# Reading a Nanobody Interface on a MerR Regulator

A tyrosine on a loop stands out in this site, surrounded by helical leucines, an isoleucine and several charged side chains. It belongs to the target, a MerR family transcriptional regulator from Rhodococcus, or possibly one domain of it. The binder was a nanobody of 120 residues.

Target sequence: MRVHHRVHPSAVCRIGQALRFYEQHGLINPARTSGGTRRYSDDDLLRLRRIAELIADGVNLTGIARVLDLEHLNMELASDNARLVEANSRLESDNARLRTD

Starting nanobody: QVQLQESGGGLVQAGGSLRLSCAASGSTSGIVLTDWDRQAPGKQRELVATILKSGQELYADSVKGRFTISRDNAKNTVYLQMNSLKPEDTAVYYCNAFVRDSRGDFDDYWGQGTQVTVSS

Computed backbone of the complex, before any changes:
Amino acid sequence: MRVHHRVHPSAVCRIGQALRFYEQHGLINPARTSGGTRRYSDDDLLRLRRIAELIADGVNLTGIARVLDLEHLNMELASDNARLVEANSRLESDNARLRTD
Amino acid sequence: QVQLQESGGGLVQAGGSLRLSCAASGSTSGIVLTDWDRQAPGKQRELVATILKSGQELYADSVKGRFTISRDNAKNTVYLQMNSLKPEDTAVYYCNAFVRDSRGDFDDYWGQGTQVTVSS
């Protein structure tokens, strides 16, 4: 899920000249068709959309990579926290049931 | 080249509903996803909902369960159905299209925005 605020640029955001550069730096990793054409998954498209936003904000390539890494880590930590909250709730319910029975 | 025109905004009472439309024209076959964003007074623009060409839908947590994004391919139009509206939903709503051109490059295009005002 995307939670970052976006700036409405006055100029069209262009990322085409840098697509090879992003692939080489591991920011995207598209699959290929049997004919060699790049095929972008839904996740690749969302990642490209996020890269375009960061370019429009004036972030350089190194900064883009760091923001994407931090956003990914933040998503992973949020998922872990939700899982732990659920597990704790189950244990609290189990303990309450044992105490009242 | 893609042009986007939003419509459907207006004034509505809290708890009410509105449907926004984003009509796309021009070279629309390259659109790979469409977003609805909003910007409230004094706040930064935020993503509200996304629909991908595949049909996958994504929502901000603040609108999940209340808003629905959808697409009519015959009309080249993306909709945002907004139900159970709250005063905090008051904003200018913008449509954005992410487009892959014939060279394989990506560009995005924005509409002009439509005002939504939810009164308490």

All structures and outcomes here came from comparing computed models, and none was measured. Residues are numbered sequentially along each chain, without an antibody numbering scheme. Substitutions were always in the nanobody, and each variant was built on and compared with the reference, the best design up to that point.

At the start, the nanobody's CDR1 and CDR2 lay against the target helix carrying Asp42, Leu45, Leu46 and Arg49. Its CDR3 reached the same helix, the loop bearing Tyr40, and the target's Ile15 and Leu19.

## 1. L52P

L52P, in CDR2, ranked far worse. Leu52 had rested against the target's Asp42, Leu45 and Leu46, and with proline the model could not place the nanobody reliably. Proline has less reach and restricts the backbone, so it may have both removed hydrophobic cover and distorted the loop.

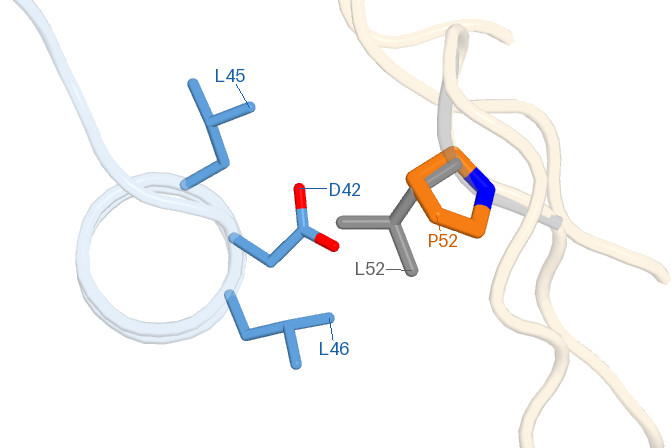
L52P overlaid on the earlier pose, with the old side chain gray, the new one orange, and target residues Asp42, Leu45 and Leu46 blue. Each close-up shows one of several predicted models, with close polar atoms joined by dashes; the text follows the consensus of the predictions, so the two can differ.

## 2. F106H

With F106H in CDR3, the design ranked far worse. Phe106 had occupied a hydrophobic pocket formed by the target's Ile15, Leu19, Tyr40, Leu45 and Leu48. Histidine gave no dependable pose. Its smaller ring carries polar nitrogens, which probably found few partners there.

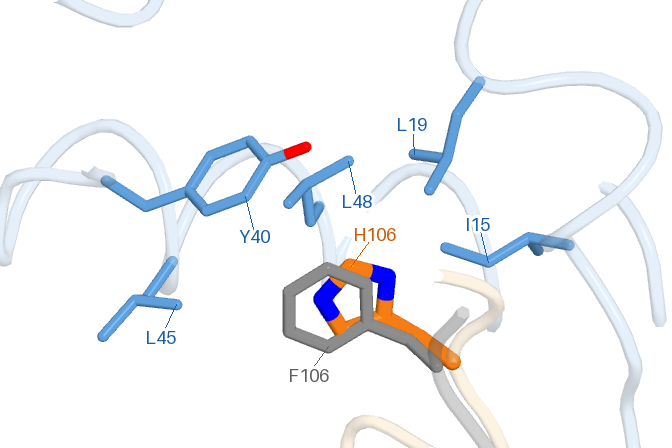
F106H overlaid on the earlier pose, among target Ile15, Leu19, Tyr40, Leu45 and Leu48.

## 3. F98Y

The CDR3 substitution F98Y ranked worse. Phe98 had lain against the target's Leu48 and Arg49, whereas the variant's placement was uncertain. Tyrosine adds only a hydroxyl, which suggests that extra length or polarity was unwelcome here.

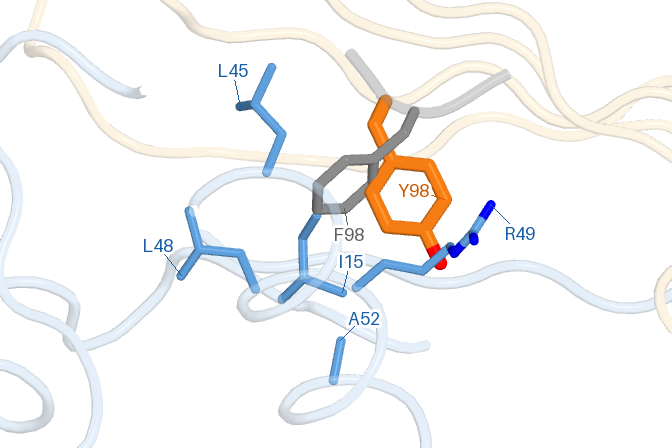
F98Y beside target Ile15, Leu45, Leu48, Arg49 and Ala52.

## 4. V32P and F106L

Together, V32P in CDR1 and F106L in CDR3 ranked far worse. Val32 had touched the target's Leu45, and Phe106 had filled the pocket beside it. No trustworthy pose emerged. A constrained CDR1 or an underfilled pocket could have been responsible, and this variant could not separate the two.

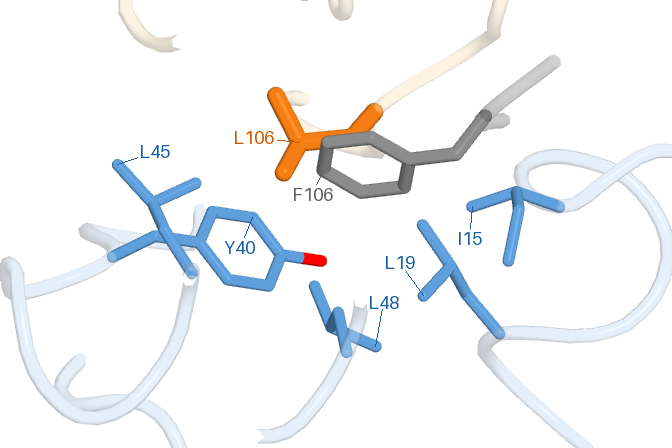
F106L from the double variant, near target Ile15, Leu19, Tyr40, Leu45 and Leu48.

## 5. L52R

Arginine in CDR2, L52R, ranked far worse. The target's nearby Asp42 might seem a natural partner, but Leu52 had also covered Leu45 and Leu46, and the variant found no convincing placement. As with proline, losing a well-fitted hydrophobic side chain was a plausible cause.

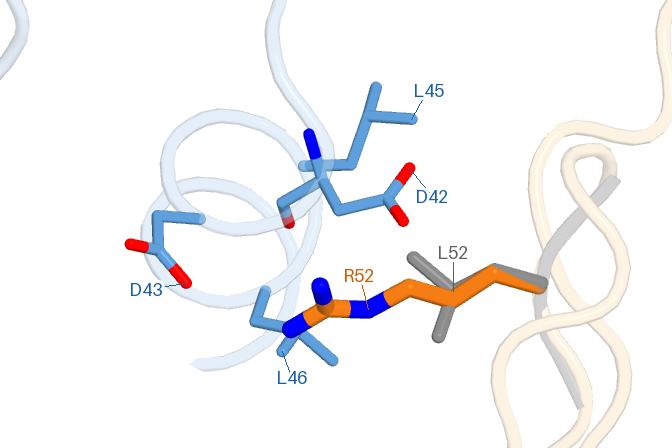
L52R overlaid on the earlier pose, near target Asp42, Asp43, Leu45 and Leu46.

## 6. F106L

On its own, F106L ranked worse. The pose shifted, and Leu106 kept only Tyr40 of the target's pocket residues, while forming a backbone hydrogen bond with Gly16. The nanobody's Arg100 also lost its packing against Tyr40, and Trp110 left the target's Arg6. Hydrophobicity alone was apparently not enough without the broad phenyl ring.

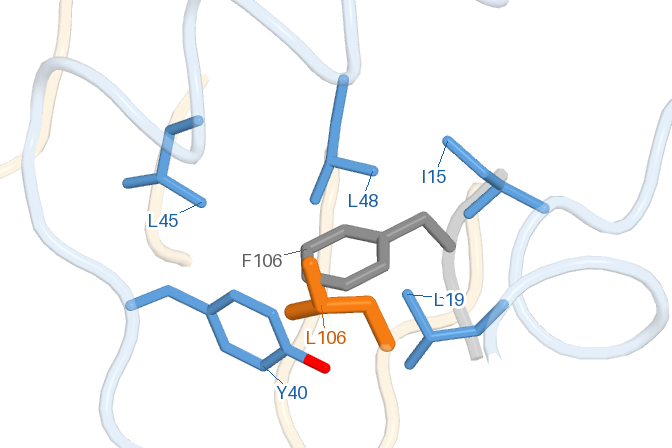
F106L with target Ile15, Leu19, Tyr40, Leu45 and Leu48.

## 7. L33I

L33I, in CDR1, ranked better and became the reference. Leu33 had contacted the target's Leu45 and Arg49. In a shifted pose, Ile33 kept both and also reached Leu46. Branching closer to the backbone may have suited this particular arrangement, although the side chain's effect was hard to separate from the shift.

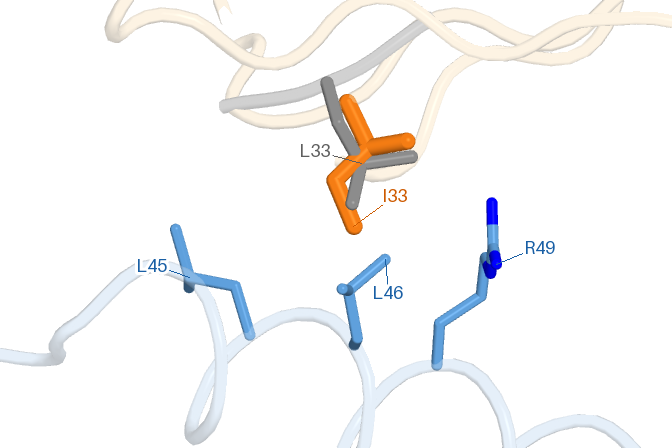
L33I against target Leu45, Leu46 and Arg49.

## 8. F106L

Made on the reference carrying Ile33, F106L ranked far worse. Phenylalanine's contacts across the target's pocket gave way to an uncertain pose. The change in CDR1 evidently did not make up for the missing ring.

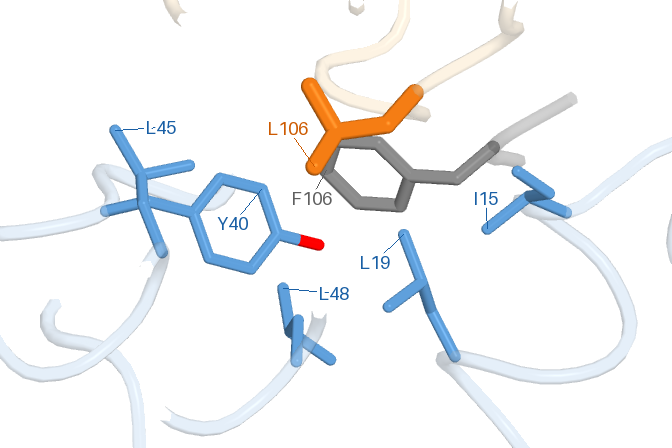
F106L in the Ile33 design, near target Ile15, Leu19, Tyr40, Leu45 and Leu48.

## 9. V32T and F106Y

The pair V32T and F106Y ranked far worse, and the nanobody could not be positioned with confidence. Each substitution brought a hydroxyl to a nonpolar contact, Val32's with the target's Leu45 and Phe106's with the pocket. Burying an unpaired hydroxyl is costly, but neither substitution was tested alone.

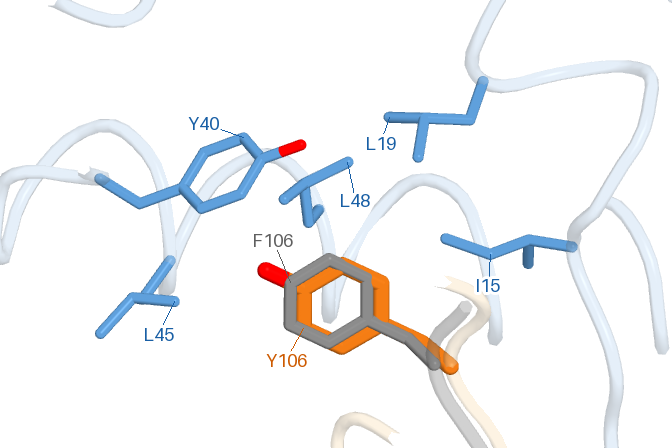
F106Y from the double variant, overlaid on the earlier pose near target Ile15, Leu19, Tyr40, Leu45 and Leu48.

## 10. S54E and F106L

Combining S54E in CDR2 with F106L ranked far worse, again without a reliable pose. Ser54 had hydrogen-bonded to the target's Asp42, which a glutamate would be expected to repel. However, F106L alone had already done similar damage, so the glutamate's share remained unknown.

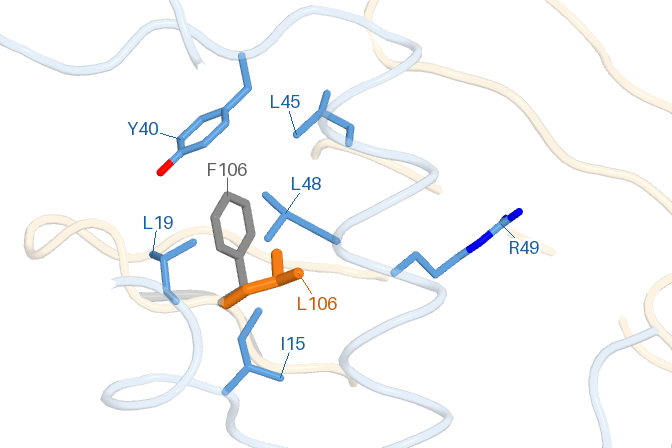
F106L from the variant with S54E, overlaid on the earlier pose near target Ile15, Leu19, Tyr40, Leu45, Leu48 and Arg49.

## 11. D108Y

D108Y, in CDR3, ranked better and was carried forward with Ile33. Asp108 had only grazed the target's Ala11. Tyr108 lay against Arg49, Ala52 and Glu53, and its backbone hydrogen-bonded to that of the target's Cys13.

Elsewhere, the nanobody's Phe98 reached Ile15, Asp105 met Gly16, and Phe106 gained a backbone hydrogen bond with Ile15. The ring probably helped seat CDR3 by covering the small alanine and the aliphatic stems of its charged neighbors, letting the loop pair along the target's strand.

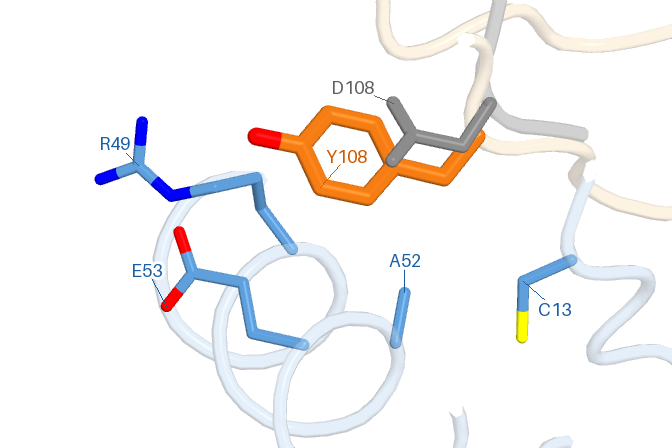
D108Y with target Cys13, Arg49, Ala52 and Glu53.

## 12. F98L and Y109I

Two CDR3 substitutions, F98L and Y109I, ranked better together, and both entered the reference. Phe98 had contacted the target's Ile15, Leu48 and Arg49, while Leu98 touched Leu45 instead. Ile109 kept the tyrosine's contact with the target's Val12.

The nanobody's Tyr108 lost contact with the target's Glu53, and its Asp35 was no longer close to that like charge. Smaller side chains may have eased the fit and relieved some repulsion, but neither substitution could be credited individually.

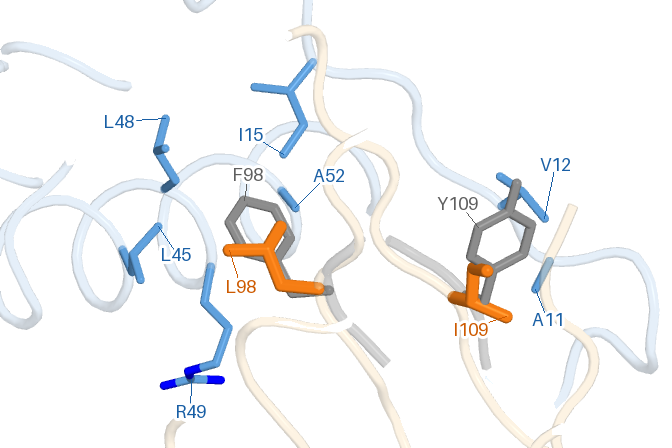
F98L and Y109I near target Val12, Ile15, Leu45, Leu48 and Arg49.

## 13. L58G

L58G, in CDR2, ranked about the same, so the reference stayed. Leu58 had touched the target's Leu46, and glycine made no lasting contact. That packing seemed dispensable, perhaps because the nanobody's Ile33 and Leu52 also met Leu46.

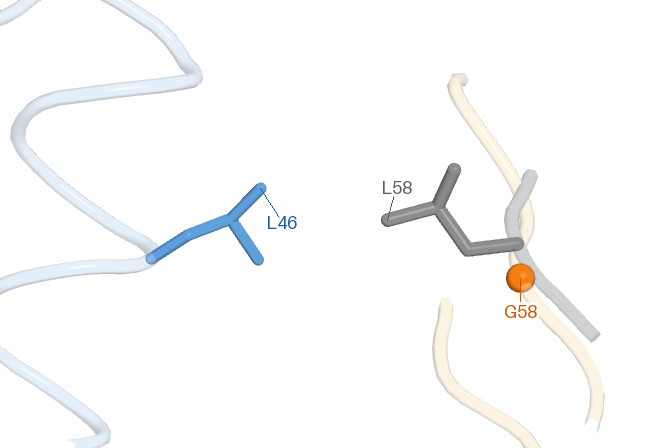
L58G beside target Leu46.

## 14. D107E

Lengthening an acidic CDR3 side chain, D107E, ranked far worse. Asp107 had rested on the target's Val12 and formed a salt bridge with Arg14. In the shifted pose, Glu107 had no steady partner, Ile109 left the target's Val12, and Trp110 lost its packing against Ala11. The charge was unchanged, so the extra methylene probably upset the geometry along the strand.

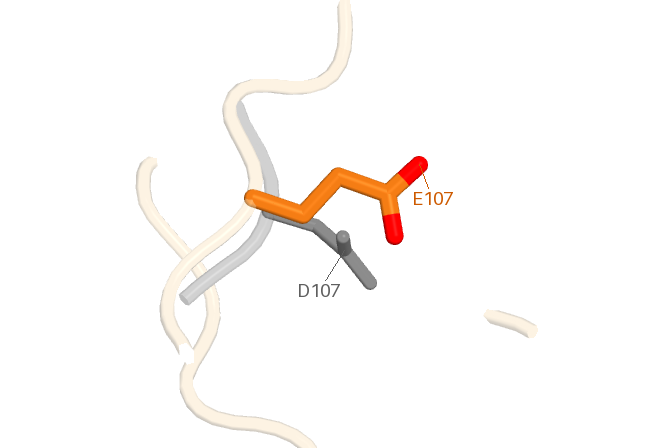
D107E with the old binder overlaid on the new pose, and no target residue close enough to draw.

## 15. L58F

L58F left the ranking essentially level and was not kept. Phenylalanine touched the target's Leu46, as leucine had. Since neither removing nor enlarging the side chain mattered much, position 58 appeared to be peripheral.

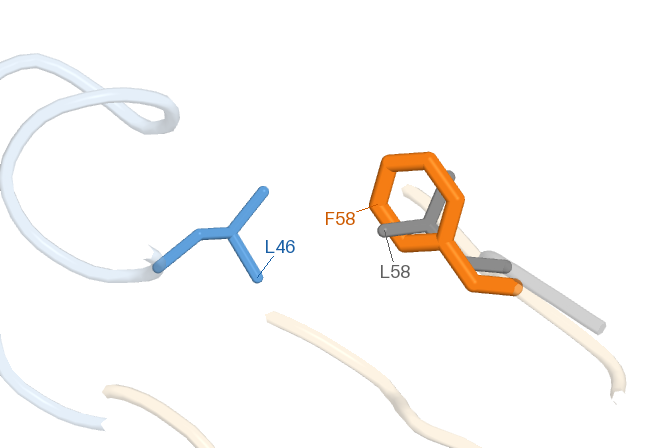
L58F beside target Leu46.

## 16. I33L

The reversion I33L ranked about the same, and Ile33 was retained. In this reference, Ile33 contacted the target's Leu45 and Leu46, and Leu33 added Arg49. The nanobody's Leu52 gained contact with Leu45, but its Arg45 came near the target's Arg6, a like charge. These effects may have cancelled. Isoleucine's earlier advantage evidently depended on the surrounding design.

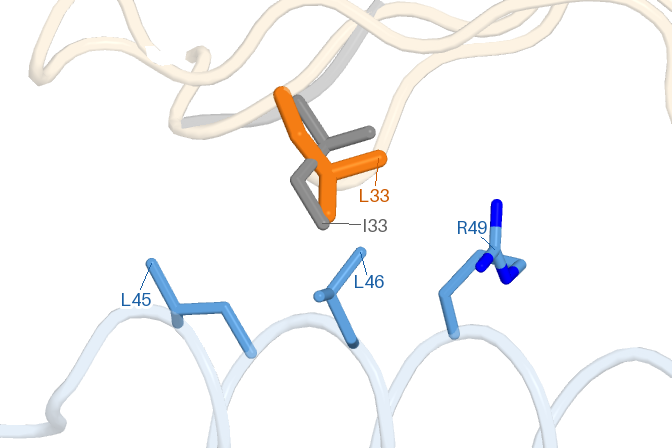
I33L against target Leu45, Leu46 and Arg49.

## 17. F106S

With F106S the design ranked far worse, and no credible pose remained. Phe106 had filled the pocket and made a backbone hydrogen bond with the target's Ile15. Serine could in principle keep that bond, but its small polar side chain would presumably leave the pocket empty.

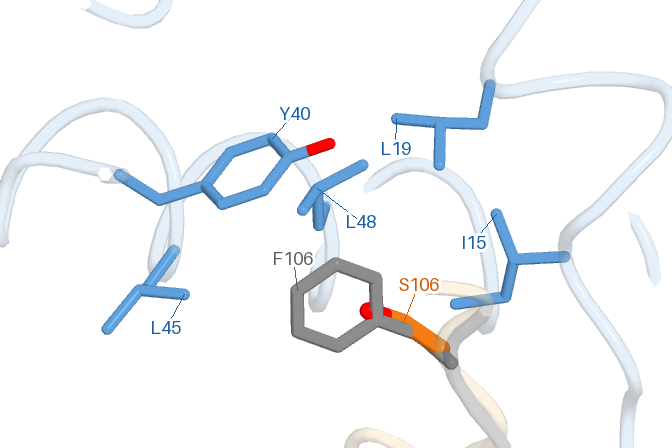
F106S overlaid on the earlier pose, among target Ile15, Leu19, Tyr40, Leu45 and Leu48.

## What the target asks of a binder

The best design was variant 12, carrying L33I, F98L, D108Y and Y109I. It ranked far better than the start, and its predicted interface was moderately confident.

Final nanobody: QVQLQESGGGLVQAGGSLRLSCAASGSTSGIVITDWDRQAPGKQRELVATILKSGQELYADSVKGRFTISRDNAKNTVYLQMNSLKPEDTAVYYCNALVRDSRGDFDYIWGQGTQVTVSS

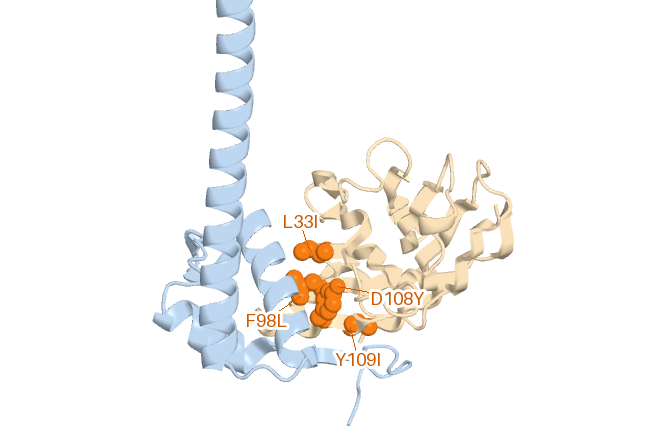
The final complex, with the target pale blue, the nanobody pale orange, and side chains that differ from the start as orange spheres.

The predictions favored phenylalanine at nanobody position 106, in the pocket of Ile15, Leu19, Tyr40, Leu45 and Leu48. Around it, they favored backbone pairing from Phe106, Tyr108 and Trp110 to the target's Ile15, Cys13 and Ala11. Position 107 preferred a short aspartate facing Arg14, and position 108 a tyrosine over Arg49 and Ala52. Leu98 and Ile109 were favored as a pair.

Against the target's Leu45 and Leu46, the models favored aliphatic side chains: leucine at 52 and, in the final setting, either isoleucine or leucine at 33. Position 58 was tolerant. Val32 and the polar links from Asp35 to Arg49, Ser54 to Asp42 and Arg100 to the Arg38 backbone persisted, though none was tested in isolation.

The predictions argued against smaller or more polar residues at 106, proline or arginine at 52, tyrosine at 98, and glutamate at 107.